The target is excinuclease ABC subunit C from Bacteroidota, possibly a single domain of it: MPFYVYILRSPSLDRYYIGHTGDDLSQRLRKHNSNHKGFTGKVDDWTIVYTKMYPTKTAAYQAERQIKAWKSRKMIEQLIAGNKEI

The starting binder is a nanobody, numbered sequentially along its chain: EVQLVESGGGLVQPGGSLTLSCAASGFTGVSYQDAWYRQAPGKKRELVAGILGNGITYYDDSVKGRFTISRDNAKNSVYLQMNSLRAEDTAVYYCARPTRSPRNPGELVWGQGTLVTVSS

This is the structural model for those sequences.
């Protein structure tokens, strides 16, 4: 069962969201766009702009924490563009 | 400038098949993420299938076993093979790919869409 770290983009909010999941990516995206609770539920224009597969939940979670620890929009954008790796 | 162009949509009977194509131009590099989305009248655009740079694929539950996404890097094209089509598959289908532009690296490039109608 594959796990993923993923990054979503909302043009209306001009924001990124970083998460991980062992669920189907399409179901996860649907939840973000239809759930009005939590950070991503405020708008419905989220799209996936980055994914990376991991064999375990722990590895995917650690990747999520690594990206969040940058606290840097520029570094997130470099990752998405393929100019940075994790 | 980057561009995506979809083709292959049309009218098909239930149970039929179609192959959608997405021709990409202007992008640099290899090994990127591509996806197909669809939007039915009055509905939100939703993910149908995706393919990662390493070739791993993922699908919405409603199309698993019926649709197959693939990519031909030599032709810089992405395909969606749709089999066993149902009326609920009727939608405009879009392909999407991140720009990877330094100015807007997280934004998706979208094609203009191709209409698939499944009807008797």
């Amino acid at each position: 069962m594959p796990f993923y770290v993923y990054i979503l983009r909302s043009p209306s909010l001009d924001r990124y969201y970083i998460g991980h999941t062992g669920d189907d990516l399409s179901q996860r995206l649907r939840k973000h766009n239809s759930n009005h609770k939590g950070f991503t539920g405020k708008v419905d224009d989220w799209t996936i702009v980055y994914t990376k597969m991991y064999p375990t939940k722990t590895a995917a979670y650690q990747a999520e924490r690594q990206i969040k620890a940058w606290k840097s929009r520029k570094m997130i954008e470099q990752l998405i563009a393929g100019n940075k790796e994790i | 400038e980057v561009q995506l162009v979809e083709s292959g949509g049309g009218l098909v009977q239930p149970g039929g098949s179609l192959t959608l194509s997405c021709a990409a131009s202007g992008f640099t590099g290899v090994s990127y993420q591509d996806a197909w989305y669809r939007q039915a009248p009055g509905k939100k655009r939703e993910l149908v299938a995706g393919i990662l740079g390493n070739g791993i694929t993922y699908y919405d539950d409603s199309v698993k076993g019926r649709f197959t996404i693939s990519r031909d890097n030599a032709k810089n094209s992405v395909y969606l093979q749709m089999n066993s089509l149902r009326a609920e598959d009727t939608a405009v289908y879009y392909c999407a790919r991140p720009t990877r532009s330094p100015r807007n690296p997280g934004e998706l490039v979208w094609g203009q869409g191709t209409l698939v109608t499944v009807s008797s």

The site spans strands and flanking helices. Binder L52, I56, P98, L108 and W110 cover the strands around target T47, V49, T51 and M53. On one side, binder L47 and Y58 meet target L25, S26 and L29, beside several salt bridges. On the other, binder R100 and P105 reach the helix bearing target E77 and A81. All structures and binding changes here are computed predictions, not measurements.

## Trial 1

Problem: Do Y59H in CDR2 and P98I in CDR3 bring a predicted gain in affinity?

Solution: No, predicted affinity falls, and the starting design remains the incumbent, the best so far. Binder Y59 only grazes target D24 and S26, while P98 rests on target V49. The variant cannot be placed reliably, so its contacts are unknown. Losing proline's rigid ring may loosen CDR3.

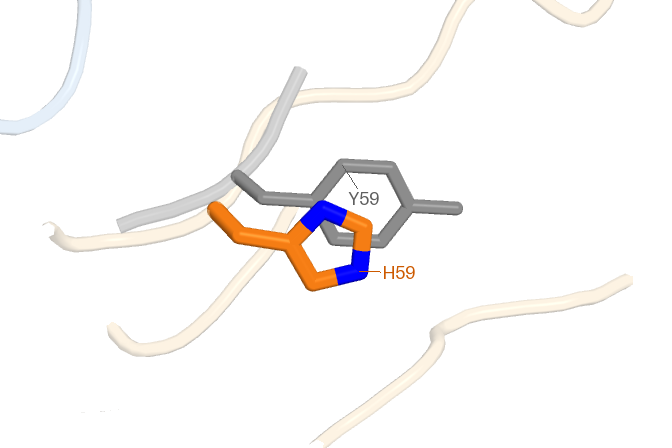
Y59H has no target residue near enough to draw; close-ups show old side chains in gray, new ones in orange and target residues in blue. Dashes in these pictures mark polar contacts in a single prediction; some don't hold up in repeat predictions, and the text doesn't count them.

## Trial 2

Problem: Assume Y58V in CDR2 and P105S in CDR3 are introduced. Is binding predicted to drop?

Solution: Yes, it is predicted to drop sharply. The original tyrosine lies against target L25, and the proline against target E77 and A81. No dependable complex emerges, perhaps because both swaps remove nonpolar surface.

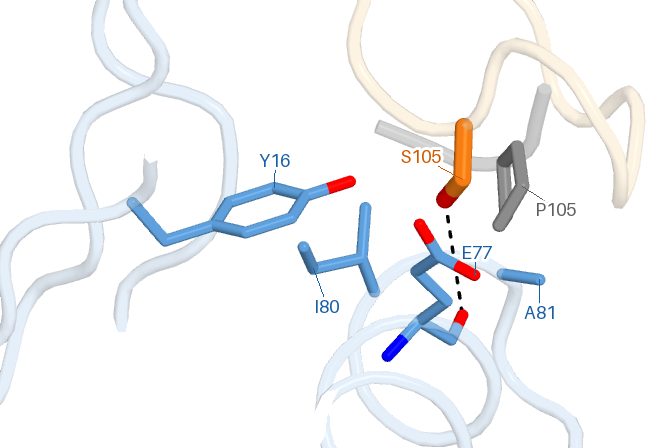
P105S is shown with target Y16, E77, I80 and A81.

## Trial 3

Problem: Could Q33W in CDR1 and L52Q in CDR2 boost predicted binding?

Solution: No, they are expected to reduce it. Binder Q33 skims target residues I48 to T51, and L52 contacts target Y4 and T51. The new arrangement is uncertain, though tryptophan may be too bulky so near the strand.

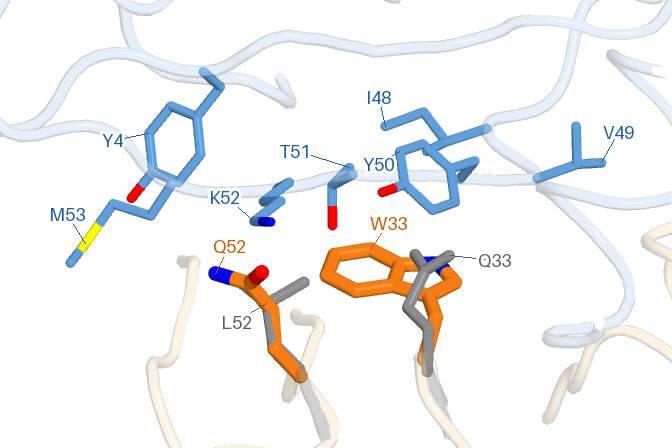
Q33W and L52Q are overlaid on the incumbent's pose, near target Y4 and I48 to M53.

## Trial 4

Problem: Is P98T with G106L, both in CDR3, predicted to improve affinity?

Solution: No, modelled affinity falls steeply. Binder P98 sits on target V49, while G106 lies just within reach of target R9, Y16, V49 and I80. The variant has no clear placement. Proline and glycine both have unusual backbone preferences, so replacing them may reshape the loop.

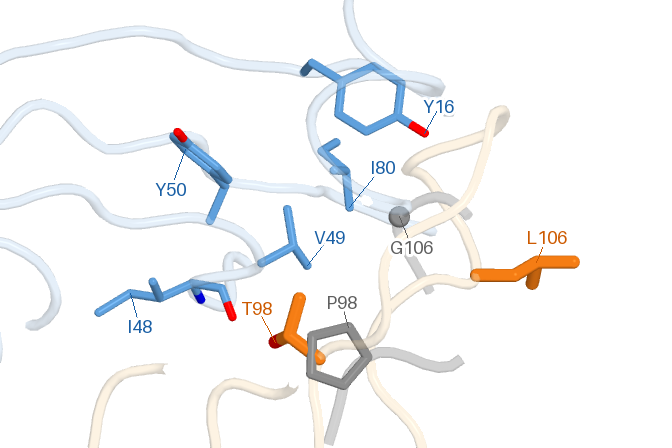
G106L and P98T are overlaid on the incumbent's pose, near target Y16, V49 and I80.

## Trial 5

Problem: Suppose CDR3 takes R100I and P105H. Is binding predicted to weaken?

Solution: Yes, a large loss is predicted. Both original residues touch target A81, and the arginine hydrogen bonds to its backbone. Isoleucine's side chain cannot form such a bond, but without a trustworthy pose the cause stays open.

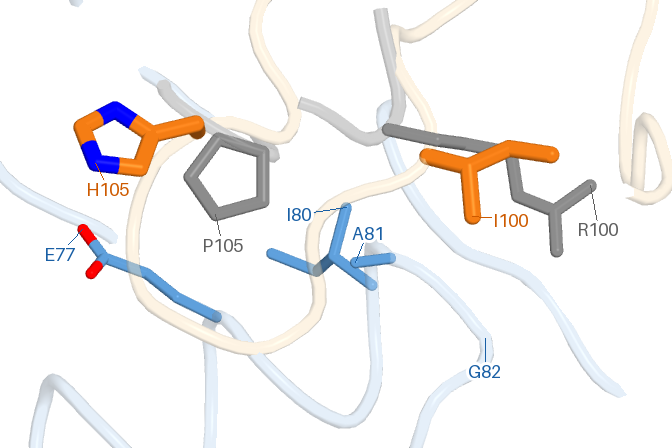
P105H and R100I are overlaid on the incumbent's pose, near target E77, I80 and A81.

## Trial 6

Problem: Could I56V in CDR2 and T99S in CDR3 strengthen modelled binding?

Solution: Yes, predicted binding rises greatly, and both swaps enter the new incumbent. Valine keeps isoleucine's contact with target M53. Serine brushes target A81, where threonine has no steady partner. Elsewhere, binder Y37 gains a hydrogen bond to the backbone of target I48, binder D60 settles against target S26, and the backbone of binder P105 bonds to target Y16. Each swap trims one methyl group, which may let the whole face seat better, though neither can be credited alone.

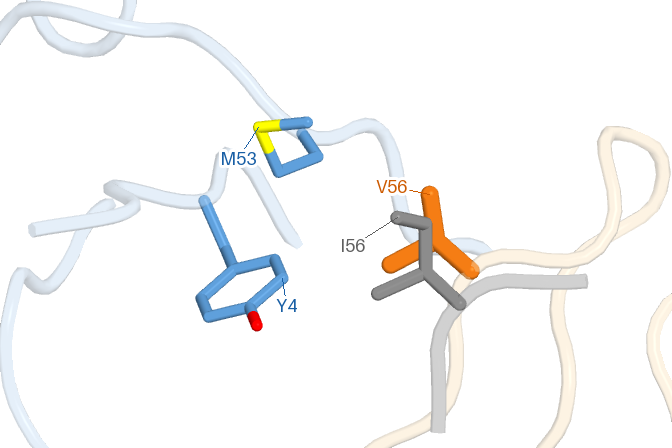
I56V is shown with target Y4 and M53.

## Trial 7

Problem: Do Y58F in CDR2 and L108M in CDR3 raise predicted affinity?

Solution: No, predicted affinity is much lower. Phenylalanine keeps target L25 and adds S26 and I48, whereas methionine keeps target T47 but gives up V49. Other contacts appear, yet binder Y37 and D60 lose their hydrogen bonds to target I48 and S26, suggesting a less favorable seating.

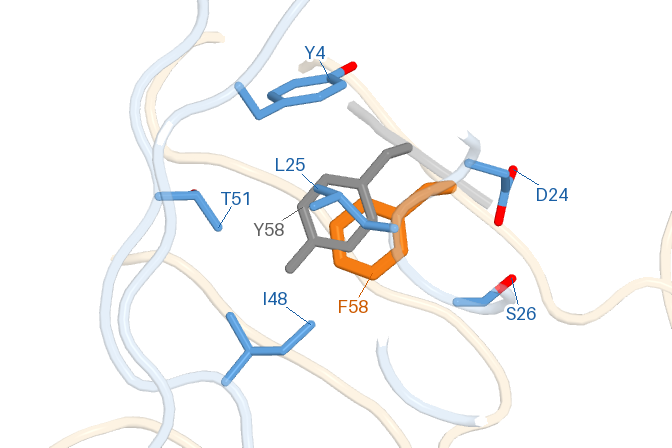
Y58F is shown among target L25, S26, I48 and T51.

## Trial 8

Problem: Assume R100K and L108D are made in CDR3. Is a drop in binding predicted?

Solution: Yes, the predicted drop is large, with no reliable complex. Lysine retains the charge but may miss arginine's bond to target A81. Aspartate puts a charge where leucine covers target T47 and V49, and burying it is probably costly.

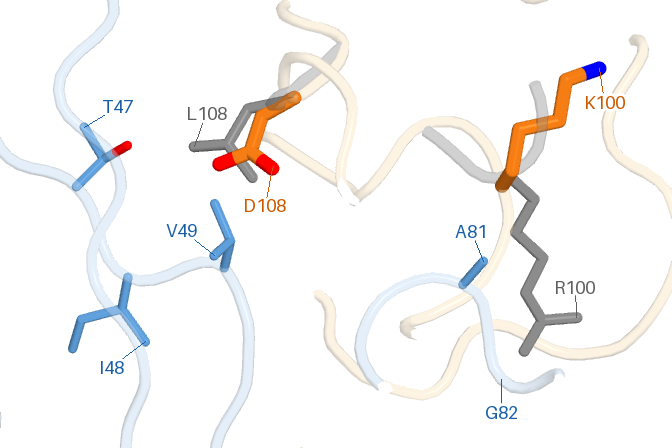
L108D and R100K are overlaid on the incumbent's pose, near target T47, V49 and A81.

## Trial 9

Problem: Could Y59R in CDR2 and L108I in CDR3 tighten predicted binding?

Solution: No, binding is expected to weaken greatly. Position 59 goes from glancing contact to a backbone hydrogen bond with target S26, and isoleucine still covers target T47 and V49. However, binder D60 lets go of target S26, and binder Q33 shifts its bond from the backbone of target T51 to that of I48. These indirect changes may outweigh the gains.

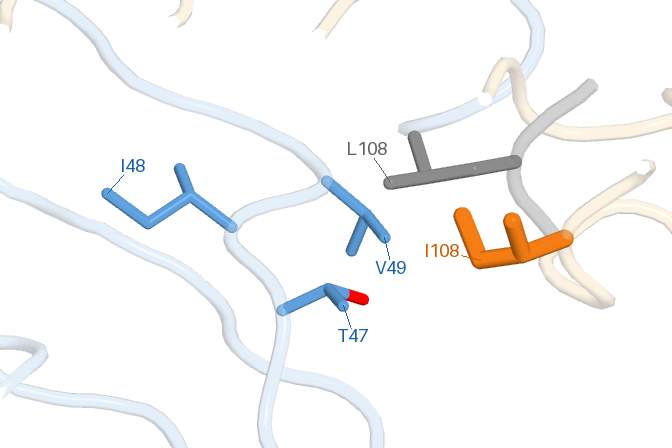
L108I is shown with target T47, I48 and V49.

## Trial 10

Problem: Is P98Y with E107D, both in CDR3, a predicted gain in affinity?

Solution: No, computed affinity falls heavily. In the incumbent, P98 nestles against target V49 and I80, and E107 forms a salt bridge with target R9. The variant's position is unresolved. Tyrosine may crowd the patch, and the shorter aspartate may not reach the arginine.

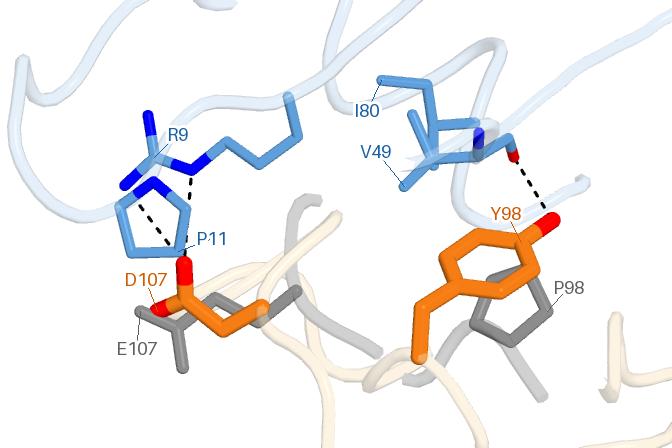
P98Y and E107D are shown with target R9, V49 and I80.

## Trial 11

Problem: Suppose CDR2 takes L52I and CDR3 takes G106A. Is binding predicted to fall?

Solution: Yes, it is predicted to fall a long way. Isoleucine preserves the contact with target T51, and alanine presses on target Y16, V49 and I80, which glycine only skims. Yet binder P105 loses its backbone bond to target Y16, and binder E107 its salt bridge to target R9. Even one added methyl may displace the loop.

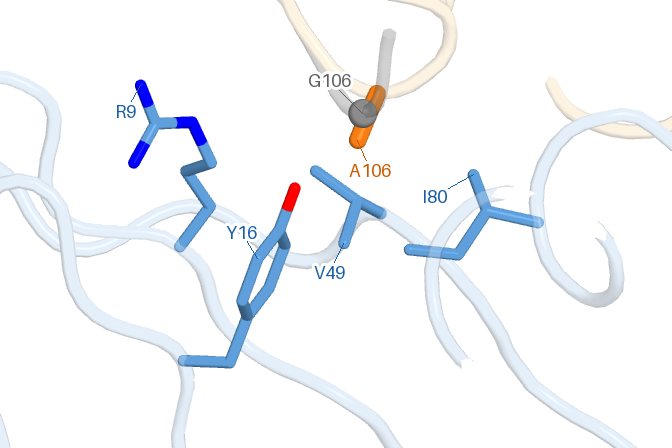
G106A is shown with target R9, Y16, V49 and I80.

## Trial 12

Problem: Could Y59K in CDR2 and R100W in CDR3 enhance modelled binding?

Solution: No, modelled binding declines. Lysine, like tyrosine, hardly reaches target D24 and S26. Tryptophan spreads across target E77 and A81 but lacks arginine's hydrogen bond, a loss the extra packing may not repay.

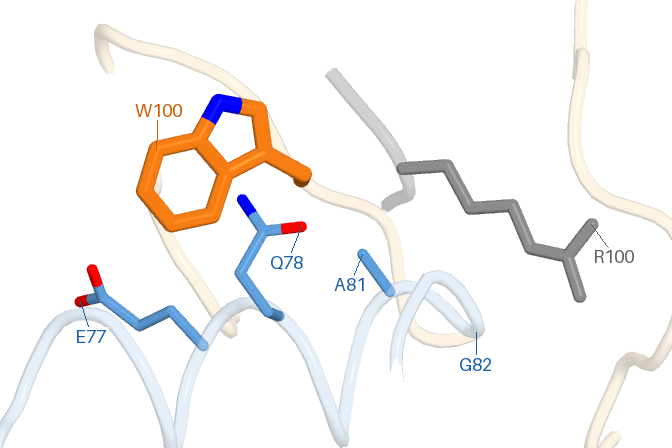
R100W is shown with target E77, Q78, A81 and G82.

## Trial 13

Problem: Do Y59N in CDR2 and G106F in CDR3 improve predicted affinity?

Solution: No, predicted affinity is far lower. Both original residues touch the target only lightly, and the variant finds no convincing pose. A phenyl ring may not fit where glycine approaches target V49 and I80.

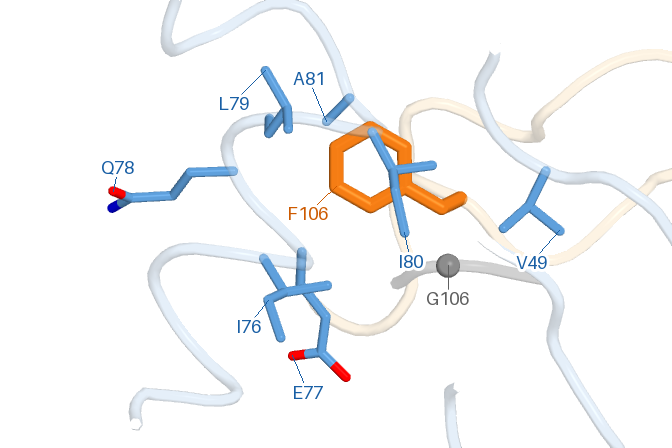
G106F is overlaid on the incumbent's pose, near target V49 and I76 to A81.

## Trial 14

Problem: Assume Y58F is paired with R100L. Is binding predicted to drop?

Solution: Yes, a steep drop is predicted. Phenylalanine still meets target L25 and leucine still meets target A81, but the hydrogen bond to that alanine's backbone disappears. This may matter, as may tyrosine's missing hydroxyl, since trial 7 shares Y58F.

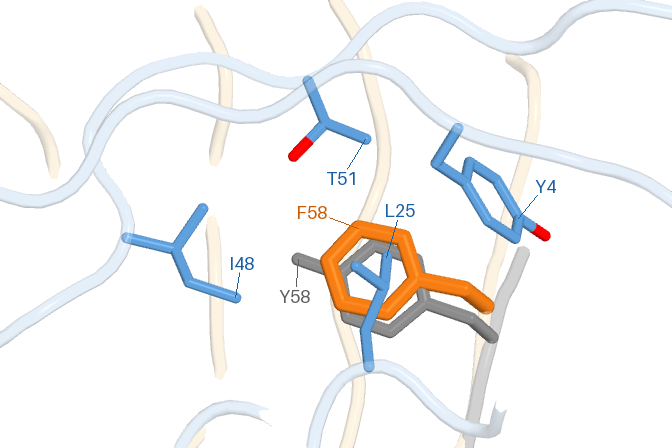
Y58F is shown with target Y4, L25, I48 and T51.

## Trial 15

Problem: Could G106I and L108W in CDR3 boost predicted binding?

Solution: No, much weaker binding is expected. Isoleucine adds a branched side chain where glycine skirts target Y16 and V49, and tryptophan replaces the leucine on target T47 and V49. The new contacts cannot be assigned, although distortion at binder position 106 would fit the earlier swaps there.

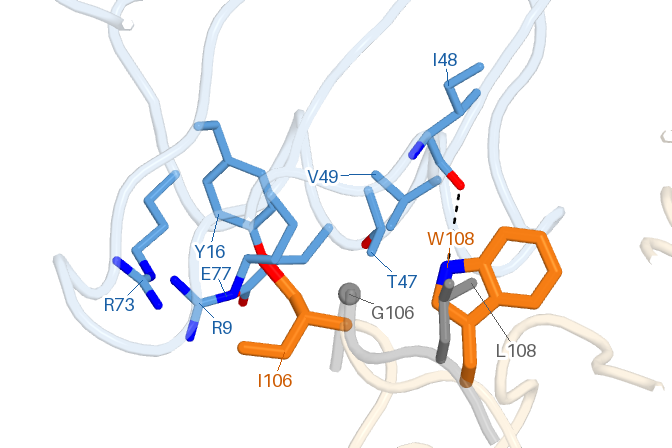
G106I and L108W are shown with target R9, Y16, T47 and V49.

## Trial 16

Problem: Is R100F with L108I, both in CDR3, expected to gain affinity?

Solution: No, predicted affinity drops sharply, and the binding arrangement is unclear. Phenylalanine cannot reproduce arginine's bond to target A81. Isoleucine can cover target T47 and V49, as in trial 9, but that variant also fares poorly, so either swap could contribute.

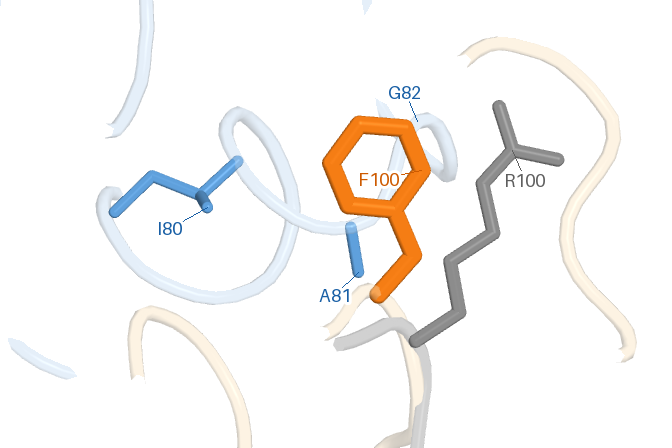
R100F is shown with target I80, A81 and G82.

## Trial 17

Problem: Suppose CDR2 takes Y58I and CDR3 takes L108Y. Is binding predicted to decline?

Solution: Yes, it is predicted to decline. Isoleucine holds on to target L25, while the new tyrosine keeps target T47 and V49 and adds packing and a hydrogen bond at I48. Binder Y37 loses its own hold on target T47 and I48, and binder D60 its bond to target S26. The two tyrosines may compete for the same stretch of backbone.

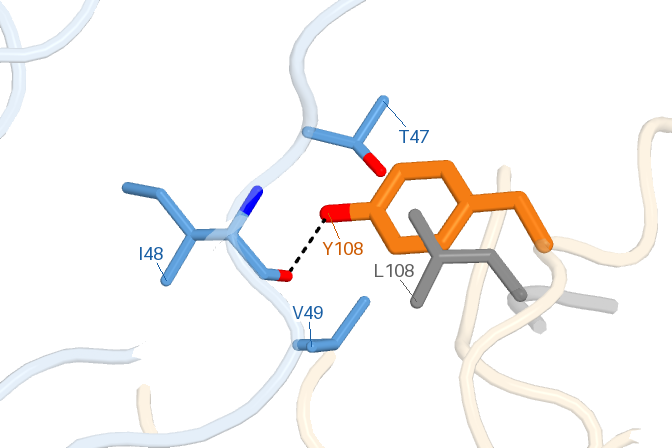
L108Y is shown with target T47, I48 and V49.

## Trial 18

Problem: Could E107A and L108K in CDR3 strengthen predicted binding?

Solution: No, predicted binding is far weaker, with no credible placement. Alanine cannot keep glutamate's salt bridge to target R9, and lysine brings a charge to leucine's spot on target T47 and V49. Both changes plausibly hurt.

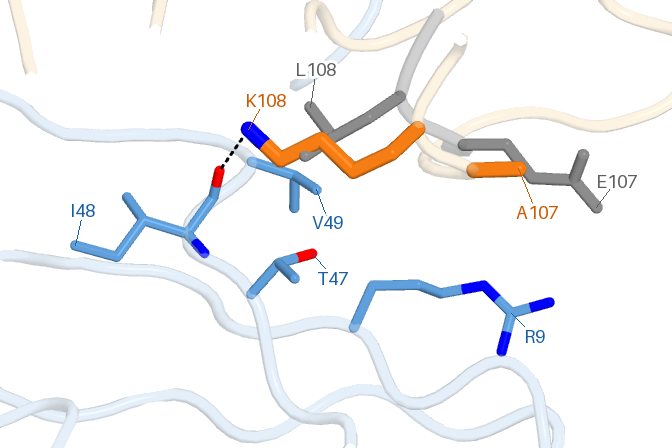
L108K and E107A are shown with target R9, T47, I48 and V49.

## Trial 19

Problem: Do L52N in CDR2 and L108M in CDR3 bring a predicted gain in affinity?

Solution: Yes, predicted affinity improves, and this variant becomes the incumbent. Asparagine replaces leucine's packing on target T51 with a hydrogen bond, while methionine keeps target T47 and releases V49. Binder Q33 now leans on target V49 and gains a bond to T51, which binder Y58 also reaches. Polar partners may suit this threonine's hydroxyl. L108M also appears in the losing trial 7, which hints at a role for L52N, but neither swap is tested alone.

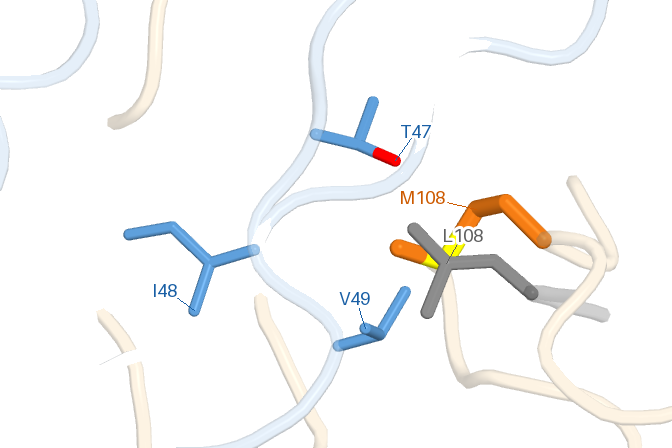
L108M is shown with target T47, I48 and V49.

## The resulting design

The overall best carries L52N, I56V, T99S and L108M, and is predicted to bind far better than the start, with a confidently modelled interface.

Its sequence is: EVQLVESGGGLVQPGGSLTLSCAASGFTGVSYQDAWYRQAPGKKRELVAGINGNGVTYYDDSVKGRFTISRDNAKNSVYLQMNSLRAEDTAVYYCARPSRSPRNPGEMVWGQGTLVTVSS

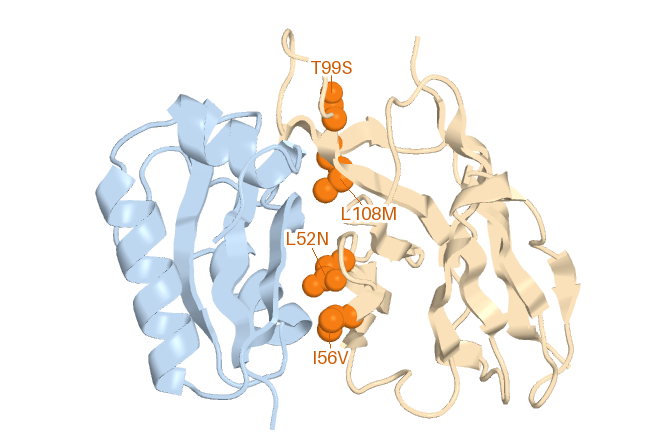
The final complex shows the target in pale blue and the binder in pale orange, with side chains that differ from the start as orange spheres.

## What this target wants

Because the swaps come in pairs, preferences at single positions are inferences. Along the strands, the predictions favor hydrogen bonds surrounded by modest nonpolar packing. Binder Q33 and N52 bond to target T51, and binder Y37 to the backbone of target I48. Around them, binder V56 covers target M53, P98 covers target V49, and M108 and W110 cover target T47.

On one flank, the predictions favor keeping binder Y58 on target L25, L47 on target S26 and L29, and an acidic D60 facing target S26 and R30. On the other, they favor a CDR3 with a small S99, an R100 that bonds to target A81, an unchanged P105 and G106, and an E107 long enough to reach target R9.

The predictions argue against replacing the prolines at binder positions 98 and 105, adding a side chain at 106 or placing a charge at 108. Extra packing is also a poor predicted trade when it costs existing hydrogen bonds or the salt bridge to target R9.